Nanobody variants against PqqD

The target is coenzyme PQQ synthesis protein D (PqqD) from Intrasporangiaceae. The sequence used may be a single domain of the protein.

Target sequence: MTVYRIPKGVAFVVPDGEPDPPGVVFLMHVPDGLPQVLQNSAAWIWLSAVEGEPDVADAVAHLVGRAKHEVAADVEVFLADLVGRGLLEEEPSVP

Starting nanobody: QVQLVESGGGLVQPGRSLRLSCAASGYSILLLDMAWYRQAPGKQRELVASIDFDGSATYADSVKGRFTISRDNGKNTVYLQMNSLKPEDTAVYYCNVDQFGYWGQGTQVTVSS

The two are predicted to dock like this:
Amino acid sequence: MTVYRIPKGVAFVVPDGEPDPPGVVFLMHVPDGLPQVLQNSAAWIWLSAVEGEPDVADAVAHLVGRAKHEVAADVEVFLADLVGRGLLEEEPSVP
Amino acid sequence: QVQLVESGGGLVQPGRSLRLSCAASGYSILLLDMAWYRQAPGKQRELVASIDFDGSATYADSVKGRFTISRDNGKNTVYLQMNSLKPEDTAVYYCNVDQFGYWGQGTQVTVSS
């Protein structure tokens, strides 16, 4: 089970009036980073991960009305991209 | 890294048709919302059409009834079918991924008599 967290130095804002779950997240590496926006599926993936969802792919699948196997590979690619961009951080697995 | 490559632009006479393609690589478009924008010389970039991950499409008023956006998830590609082209449609057309703000390099469409 992979656990994710917000990296140190990343700030985020969810605009007022967003639904549950929000469809927009603004992110920035403080203090010098440029603002970045995640929308729709990218926002859902990031939020699910940082909120401690045990199975992010399953949670996202429910949100988009698909079976987990249809979206799991895409969700994993998105999560890896977010980690590579420093917007998400993996915690070490407990052996 | 998402890469978007637009193609299908060219020089055509008014009233003719073109079909633009936006081929994505690096990510599947399955969960992505995609859009076409255009920018004429000296003007701001404007939204032409968008299509969300489930296939719902919206259009700018200036192109409704003439342009159709579609997606083929199996080919990882989004299309813009442009019928009844007018000189006012002359612009560079850009493909965009909403979720990450990624843009293609653009393809020139010129409609001239």
């Amino acid at each position: 089970m992979t656990v994710y967290r917000i990296p140190k130095g990343v700030a985020f804002v969810v605009p007022d009036g967003e639904p549950d779950p929000p469809g927009v997240v603004f992110l920035m590496h403080v203090p010098d980073g440029l603002p970045q926006v995640l929308q729709n599926s990218a926002a859902w993936i990031w939020l699910s991960a940082v909120e401690g969802e045990p199975d992010v792919a399953d949670a996202v699948a429910h949100l988009v009305g698909r079976a987990k196997h249809e979206v799991a590979a895409d969700v994993e690619v998105f999560l890896a991209d977010l980690v590579g961009r420093g917007l998400l951080e993996e915690e070490p697995s407990v052996p | 890294q998402v890469q978007l490559v637009e193609s299908g632009g060219g020089l055509v006479q008014p009233g003719r048709s073109l079909r633009l393609s936006c081929a994505a690589s690096g990510y599947s478009i399955l969960l992505l919302d995609m859009a076409w924008y255009r920018q004429a010389p000296g003007k701001q970039r404007e939204l032409v059409a968008s299509i969300d991950f489930d296939g719902s499409a919206t259009y700018a008023d200036s192109v409704k009834g003439r342009f159709t956006i579609s997606r083929d998830n199996g080919k990882n590609t989004v299309y813009l079918q442009m019928n009844s082209l007018k000189p006012e449609d002359t612009a560079v057309y850009y493909c965009n991924v909403d979720q990450f703000g990624y843009w293609g390099q653009g393809t020139q469409v010129t409609v001239s008599s």

The site is mostly helical. On PqqD, a short strand ending at Gln39 leads through Asn40 into a helix carrying Ser41, Ala42 and Trp44. Further helical residues supply a nonpolar surface that includes Val64, Val71, Val77, Phe78 and Leu82, alongside the charged Glu70, Asp74, Asp81 and Arg85. Arg66 lies in a loop.

All structures and outcomes here are computed, and none has been checked by experiment. The starting nanobody meets the site mainly through CDR1 and CDR3, with Phe53 of CDR2 resting on target Trp44 and Val64. Residues are numbered sequentially along each chain. Each variant makes one change to the reference, which is the best design so far and initially the starting nanobody.

Gly26Val changes a CDR1 residue that only grazes target Val77. The variant scores about level with the reference and is not kept. The valine finds no steady partner on the target, so its added nonpolar surface probably goes unused.

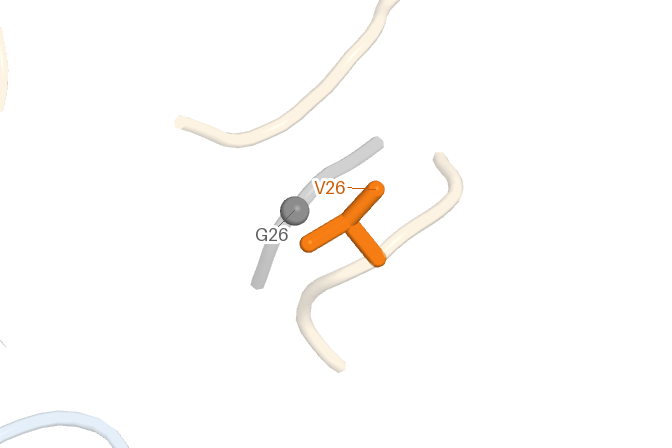
Gly26Val, with the old residue in gray and the new in orange; target residues are blue in the close-ups, but none is near enough to be drawn here. The close-ups each come from a single predicted structure, whose polar contacts are dashed; the discussion ignores those that don't recur across predictions.

Gly26Pro puts a rigid ring at the same position, at the edge of target Val77. Predicted affinity is essentially unchanged, and glycine stays. Proline makes no lasting contact either, and its restriction of the backbone seems to matter little here.

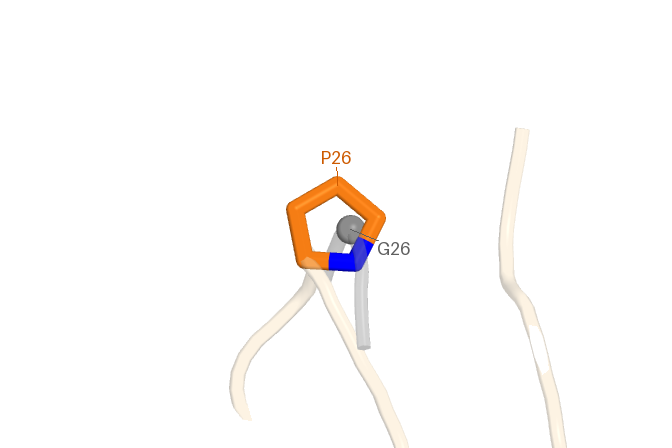
Gly26Pro, with no target residue near enough to be drawn.

Phe100Tyr adds a hydroxyl to the CDR3 ring that lies against target Ala42 and Phe78. The variant is predicted to bind more weakly and is dropped. It has no reliable pose from which to read contacts, but a polar group may be hard to accommodate among these nonpolar neighbors.

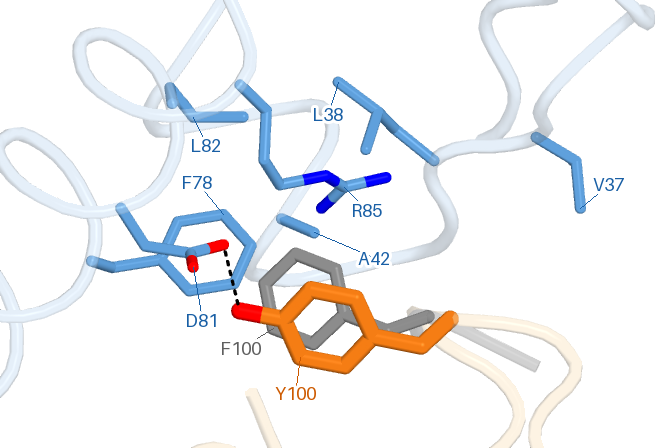
Phe100Tyr among target residues including Ala42, Phe78 and Leu82.

Phe100Ala trims the same side chain, the partner of target Ala42 and Phe78, to a methyl group. It scores below the reference, so phenylalanine remains. The model cannot place this variant with confidence; alanine is presumably too short to cover the surface that the ring covers.

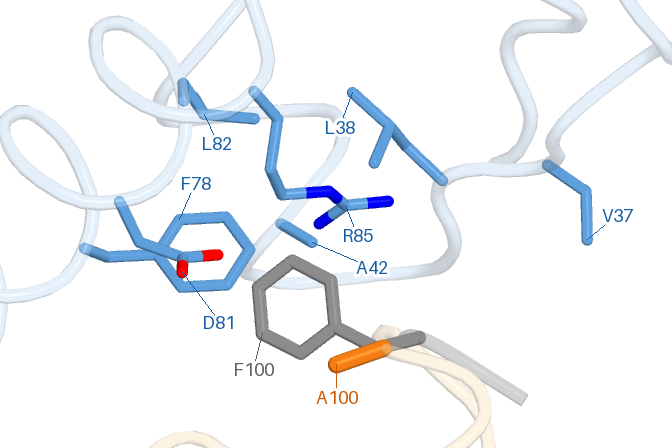
Phe100Ala, with target residues including Leu38, Ala42 and Phe78.

Gln99Asp changes the neighboring CDR3 residue, which hydrogen bonds to target Ser41 and leans on Ala42. Predicted affinity increases greatly, and this variant becomes the reference. Asp99 hydrogen bonds to both the side chain and the backbone of target Ser41, and its own backbone pairs with that of Gln39. Nearby, binder Asp98 gains a hydrogen bond to target Gln39, while binder Phe100 gains packing on Leu82 and a backbone hydrogen bond with Arg85. Binder Tyr27 loses its contact with target Val77. A short carboxylate is well suited to the exposed backbone NH groups at the start of a helix, and anchoring there probably helps seat the rest of CDR3.

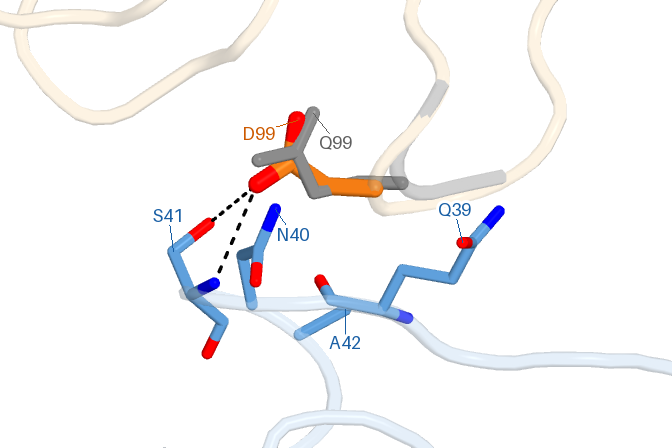
Gln99Asp beside target Gln39, Asn40, Ser41 and Ala42.

Tyr102Met replaces a CDR3 tyrosine that both hydrogen bonds to target Asp81 and packs against it. By the model, the variant is far less likely to bind, and it is set aside. No dependable pose emerges. Methionine has neither a hydrogen bond donor in its side chain nor a flat ring, and either absence could matter.

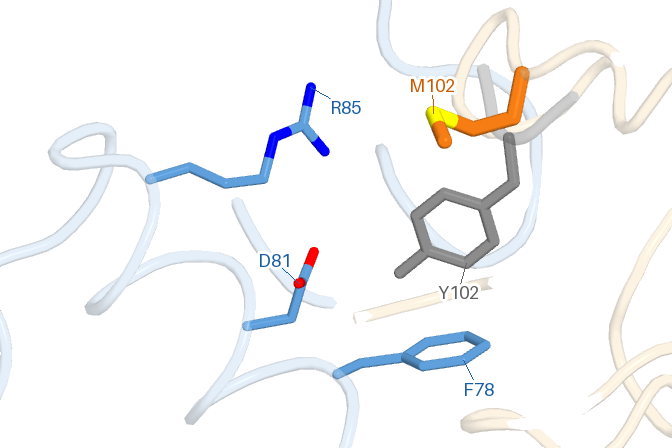
Tyr102Met near target Phe78, Asp81 and Arg85.

Ser28Glu alters a CDR1 serine held to target Asp74 by side-chain and backbone hydrogen bonds. Predicted affinity decreases sharply, so serine is retained. The variant's placement is uncertain, but a likely cause is that a small donor gives way to a longer, negative side chain facing another carboxylate.

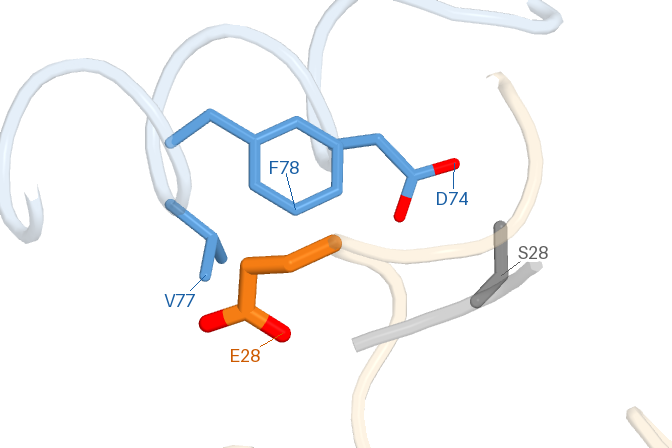
Ser28Glu, laid onto the earlier design's pose, with target Asp74, Val77 and Phe78.

Asp33Leu exchanges a CDR1 residue that hydrogen bonds to target Asn40 for a nonpolar one of similar shape. The variant scores far below the reference and is discarded. Leucine only brushes Asn40. Binder Ser28 loses its backbone bond to target Asp74 and binder Leu30 leaves Glu70, although binder Tyr27 gains packing on Val77 and Asp81. Leucine may suit this polar spot poorly and shift how CDR1 sits.

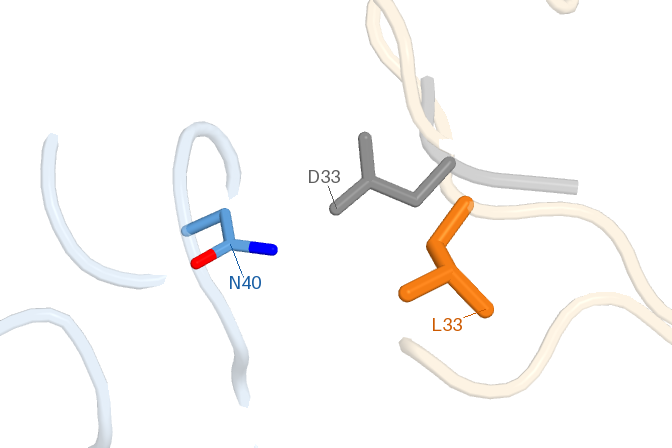
Asp33Leu next to target Asn40.

Phe100Leu returns to the CDR3 ring, which now contacts target Ala42, Phe78 and Leu82, with a backbone hydrogen bond to Arg85. This variant is predicted to bind much more weakly and is not carried forward. Leucine keeps Ala42 and Phe78 but loses Leu82 and Arg85. In the binder, Asp98 also loses its bond to target Gln39, Ser28 its backbone bond to Asp74, and Leu30 its packing on Glu70. New contacts from binder Tyr27 to target Val77 and Asp81 do not make up the difference. Being nonpolar is apparently not enough without the ring's reach.

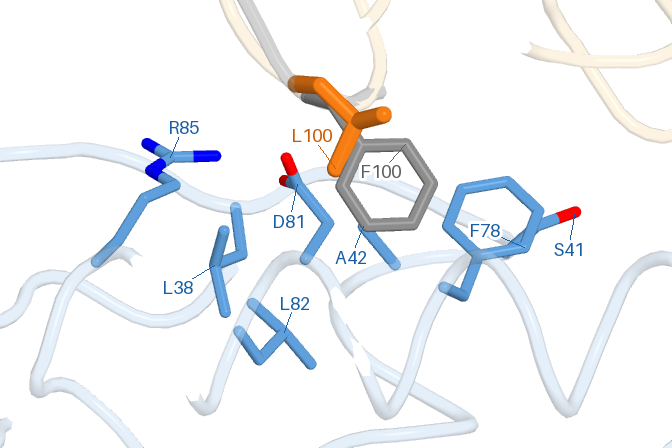
Phe100Leu, with target residues including Ala42, Phe78, Leu82 and Arg85.

Tyr27Leu changes the CDR1 aromatic that rests on target Phe78. The result is a large decrease in predicted affinity, and tyrosine stays. Leucine hardly reaches Phe78, though binder Leu31 picks up contact with it. Binder Ser28 loses its backbone bond to target Asp74, and binder Leu30 comes away from Arg66 and Glu70. This suggests that the tyrosine ring helps position the loop around it.

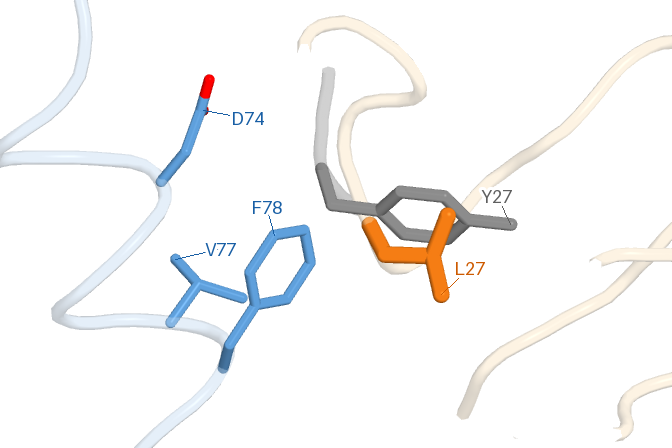
Tyr27Leu beside target Asp74, Val77 and Phe78.

Phe100Ile puts a beta-branched side chain in place of the ring on target Ala42, Phe78 and Leu82. The model finds this variant much less likely to bind, and the reference stands. It yields no trustworthy pose. Together with the tyrosine, alanine and leucine variants, it points to a position that needs a large, flat, wholly nonpolar side chain.

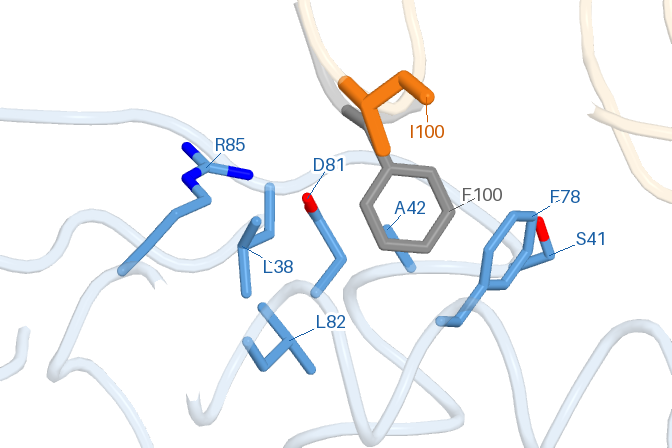
Phe100Ile among target residues including Ala42, Phe78 and Leu82.

Asp33Asn turns the CDR1 carboxylate that hydrogen bonds to target Asn40 into a neutral amide. The variant is predicted to bind more tightly and becomes the reference, carrying Gln99Asp with it. Asn33 makes only glancing contact with Asn40, and binder Leu30 loses its packing on target Glu70, so the contacts do not explain the gain. Shedding a negative charge near an acidic target may help, but leucine sheds it too, so any benefit seems to depend on staying small and polar.

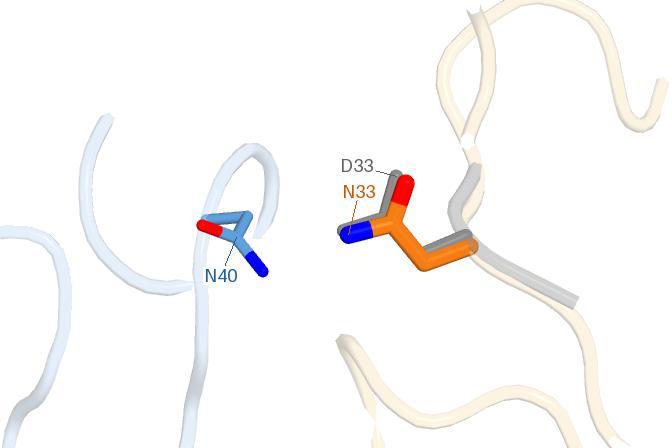
Asp33Asn next to target Asn40.

Leu30Ser shortens a CDR1 side chain that lies along target Arg66. It scores below the reference, and leucine is kept. Ser30 makes a backbone hydrogen bond with Arg66 in place of the packing, while binder Ser28 loses its hydrogen bond to target Asp74. The new bond is probably worth less than the contacts given up.

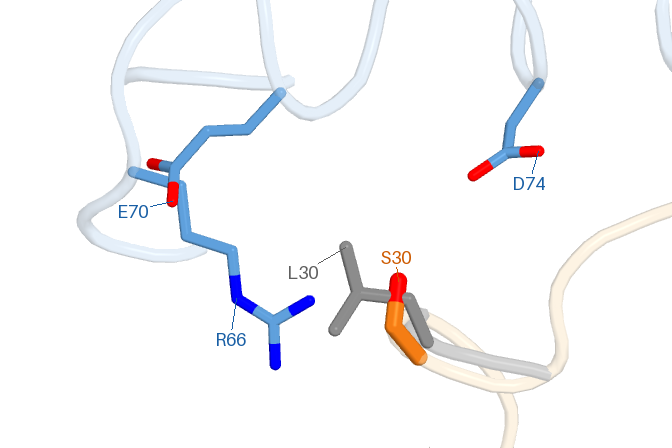
Leu30Ser with target Arg66, Glu70 and Asp74.

Asp98Ile replaces the CDR3 aspartate whose side chain hydrogen bonds to target Gln39. Predicted affinity increases, and the change joins Gln99Asp and Asp33Asn in the reference. Isoleucine packs against Gln39, with no contacts gained or lost elsewhere. Glutamine has methylene groups as well as an amide, and covering them may be worth more than a hydrogen bond for which water competes. Removing a negative charge beside binder Asp99 could also contribute.

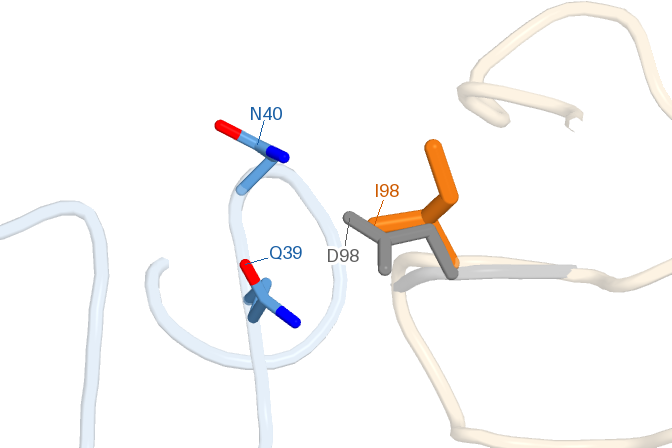
Asp98Ile beside target Gln39 and Asn40.

Leu32His introduces a polar ring where a CDR1 leucine touches target Phe78. By the model, binding becomes far less likely, so the change is rejected. The pose is too uncertain to give contacts. Histidine plausibly disrupts the nonpolar cluster around Phe78, through either its shape or its polarity.

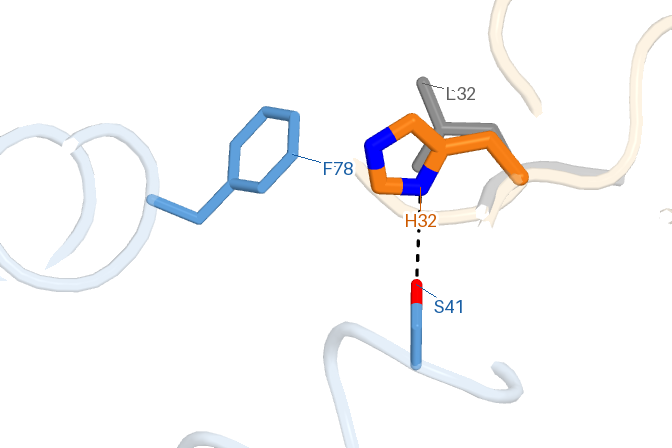
Leu32His near target Ser41 and Phe78.

Gly26Ala adds a methyl group to the CDR1 glycine that skims target Val77. The variant and the reference score about the same, and the reference is unchanged. Alanine likewise only skims Val77. As with valine and proline, the position appears too peripheral to matter much.

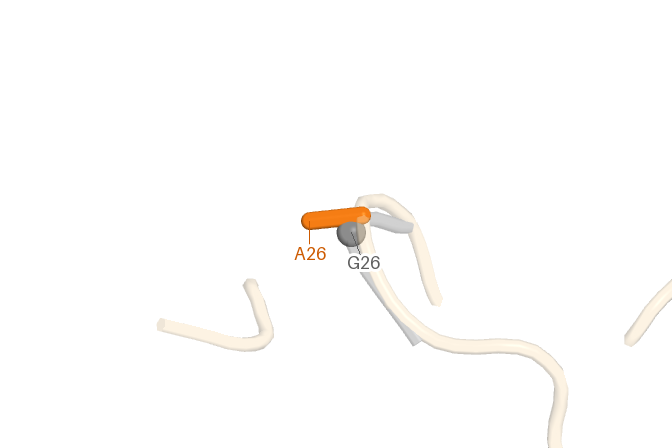
Gly26Ala, with no target residue close enough to appear.

Ser28Trp places a bulky aromatic where the CDR1 serine hydrogen bonds to target Asp74. It is predicted to bind far more weakly and is not adopted. Tryptophan packs against Asp74 and makes a backbone hydrogen bond with it. However, neighboring binder Tyr27 loses contacts that it has in the current reference: packing on target Val77 and Asp81, and a hydrogen bond to Asp81. The large ring seems to fit only by displacing its neighbor.

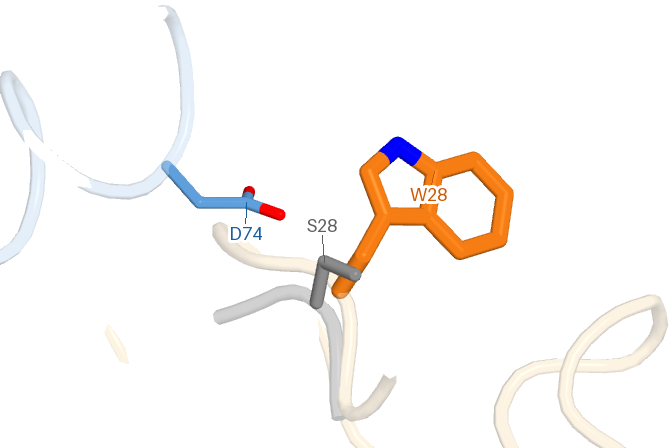
Ser28Trp against target Asp74.

Tyr102Glu changes the CDR3 tyrosine, which by now packs against and hydrogen bonds to both target Asp81 and Arg85. The variant scores below the reference, and tyrosine remains. Glutamate forms a salt bridge with Arg85 but gives up the packing and the bond to Asp81. It probably suits only the positive half of this charged pair, whereas tyrosine can engage both.

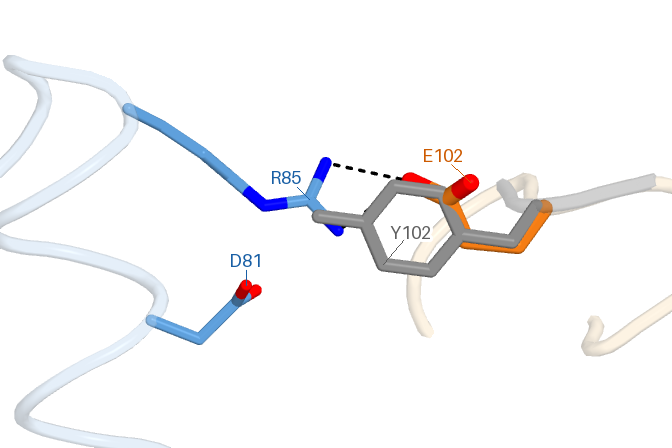
Tyr102Glu with target Asp81 and Arg85.

The best design overall is the Asp98Ile variant, which also carries Asp33Asn and Gln99Asp. It is predicted to bind much more tightly than the starting nanobody, and its interface is modelled with confidence.

Final nanobody: QVQLVESGGGLVQPGRSLRLSCAASGYSILLLNMAWYRQAPGKQRELVASIDFDGSATYADSVKGRFTISRDNGKNTVYLQMNSLKPEDTAVYYCNVIDFGYWGQGTQVTVSS

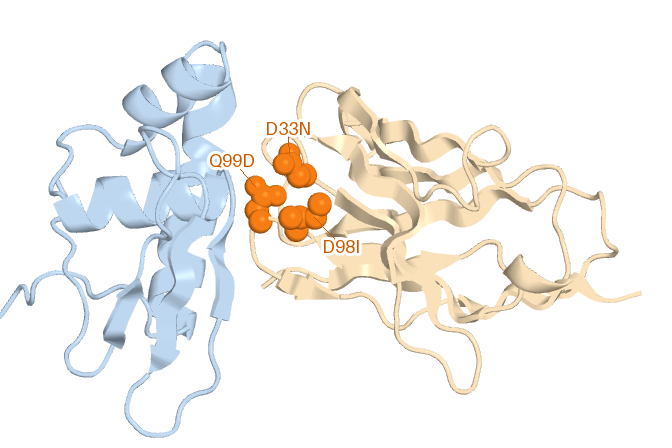
The whole final complex, with the target in pale blue, the binder in pale orange and the side chains that differ from the start as orange spheres.

The predictions favor a binder that surrounds target Phe78 with aromatic and nonpolar side chains, here Tyr27, Leu31, Leu32 and Phe100. Phenylalanine at binder position 100 outperforms every replacement tried, and tyrosine at 27 and leucine at 32 each do far better than the one alternative tested. Binder Leu31 and Phe53 also cover target Val64, but neither is varied, so their importance is untested.

Around that core, the largest predicted gain comes from aspartate at binder position 99, hydrogen bonded to target Ser41 and the backbone of Gln39. The model also favors a small donor, serine, at 28 facing target Asp74, and tyrosine at 102 across target Asp81 and Arg85. Leucine at 30 and isoleucine at 98 do better by packing on the long polar side chains of target Arg66 and Gln39 than the polar alternatives do by hydrogen bonding to those residues. At binder position 33, neutral, polar asparagine is preferred.

By these predictions, the changes to avoid in the binder are removing the rings at 27, 100 or 102, adding polarity at 32 or 100, putting bulk or negative charge at 28, shortening 30 to serine, and placing leucine at 33. Position 26 tolerates every change tried and gains from none.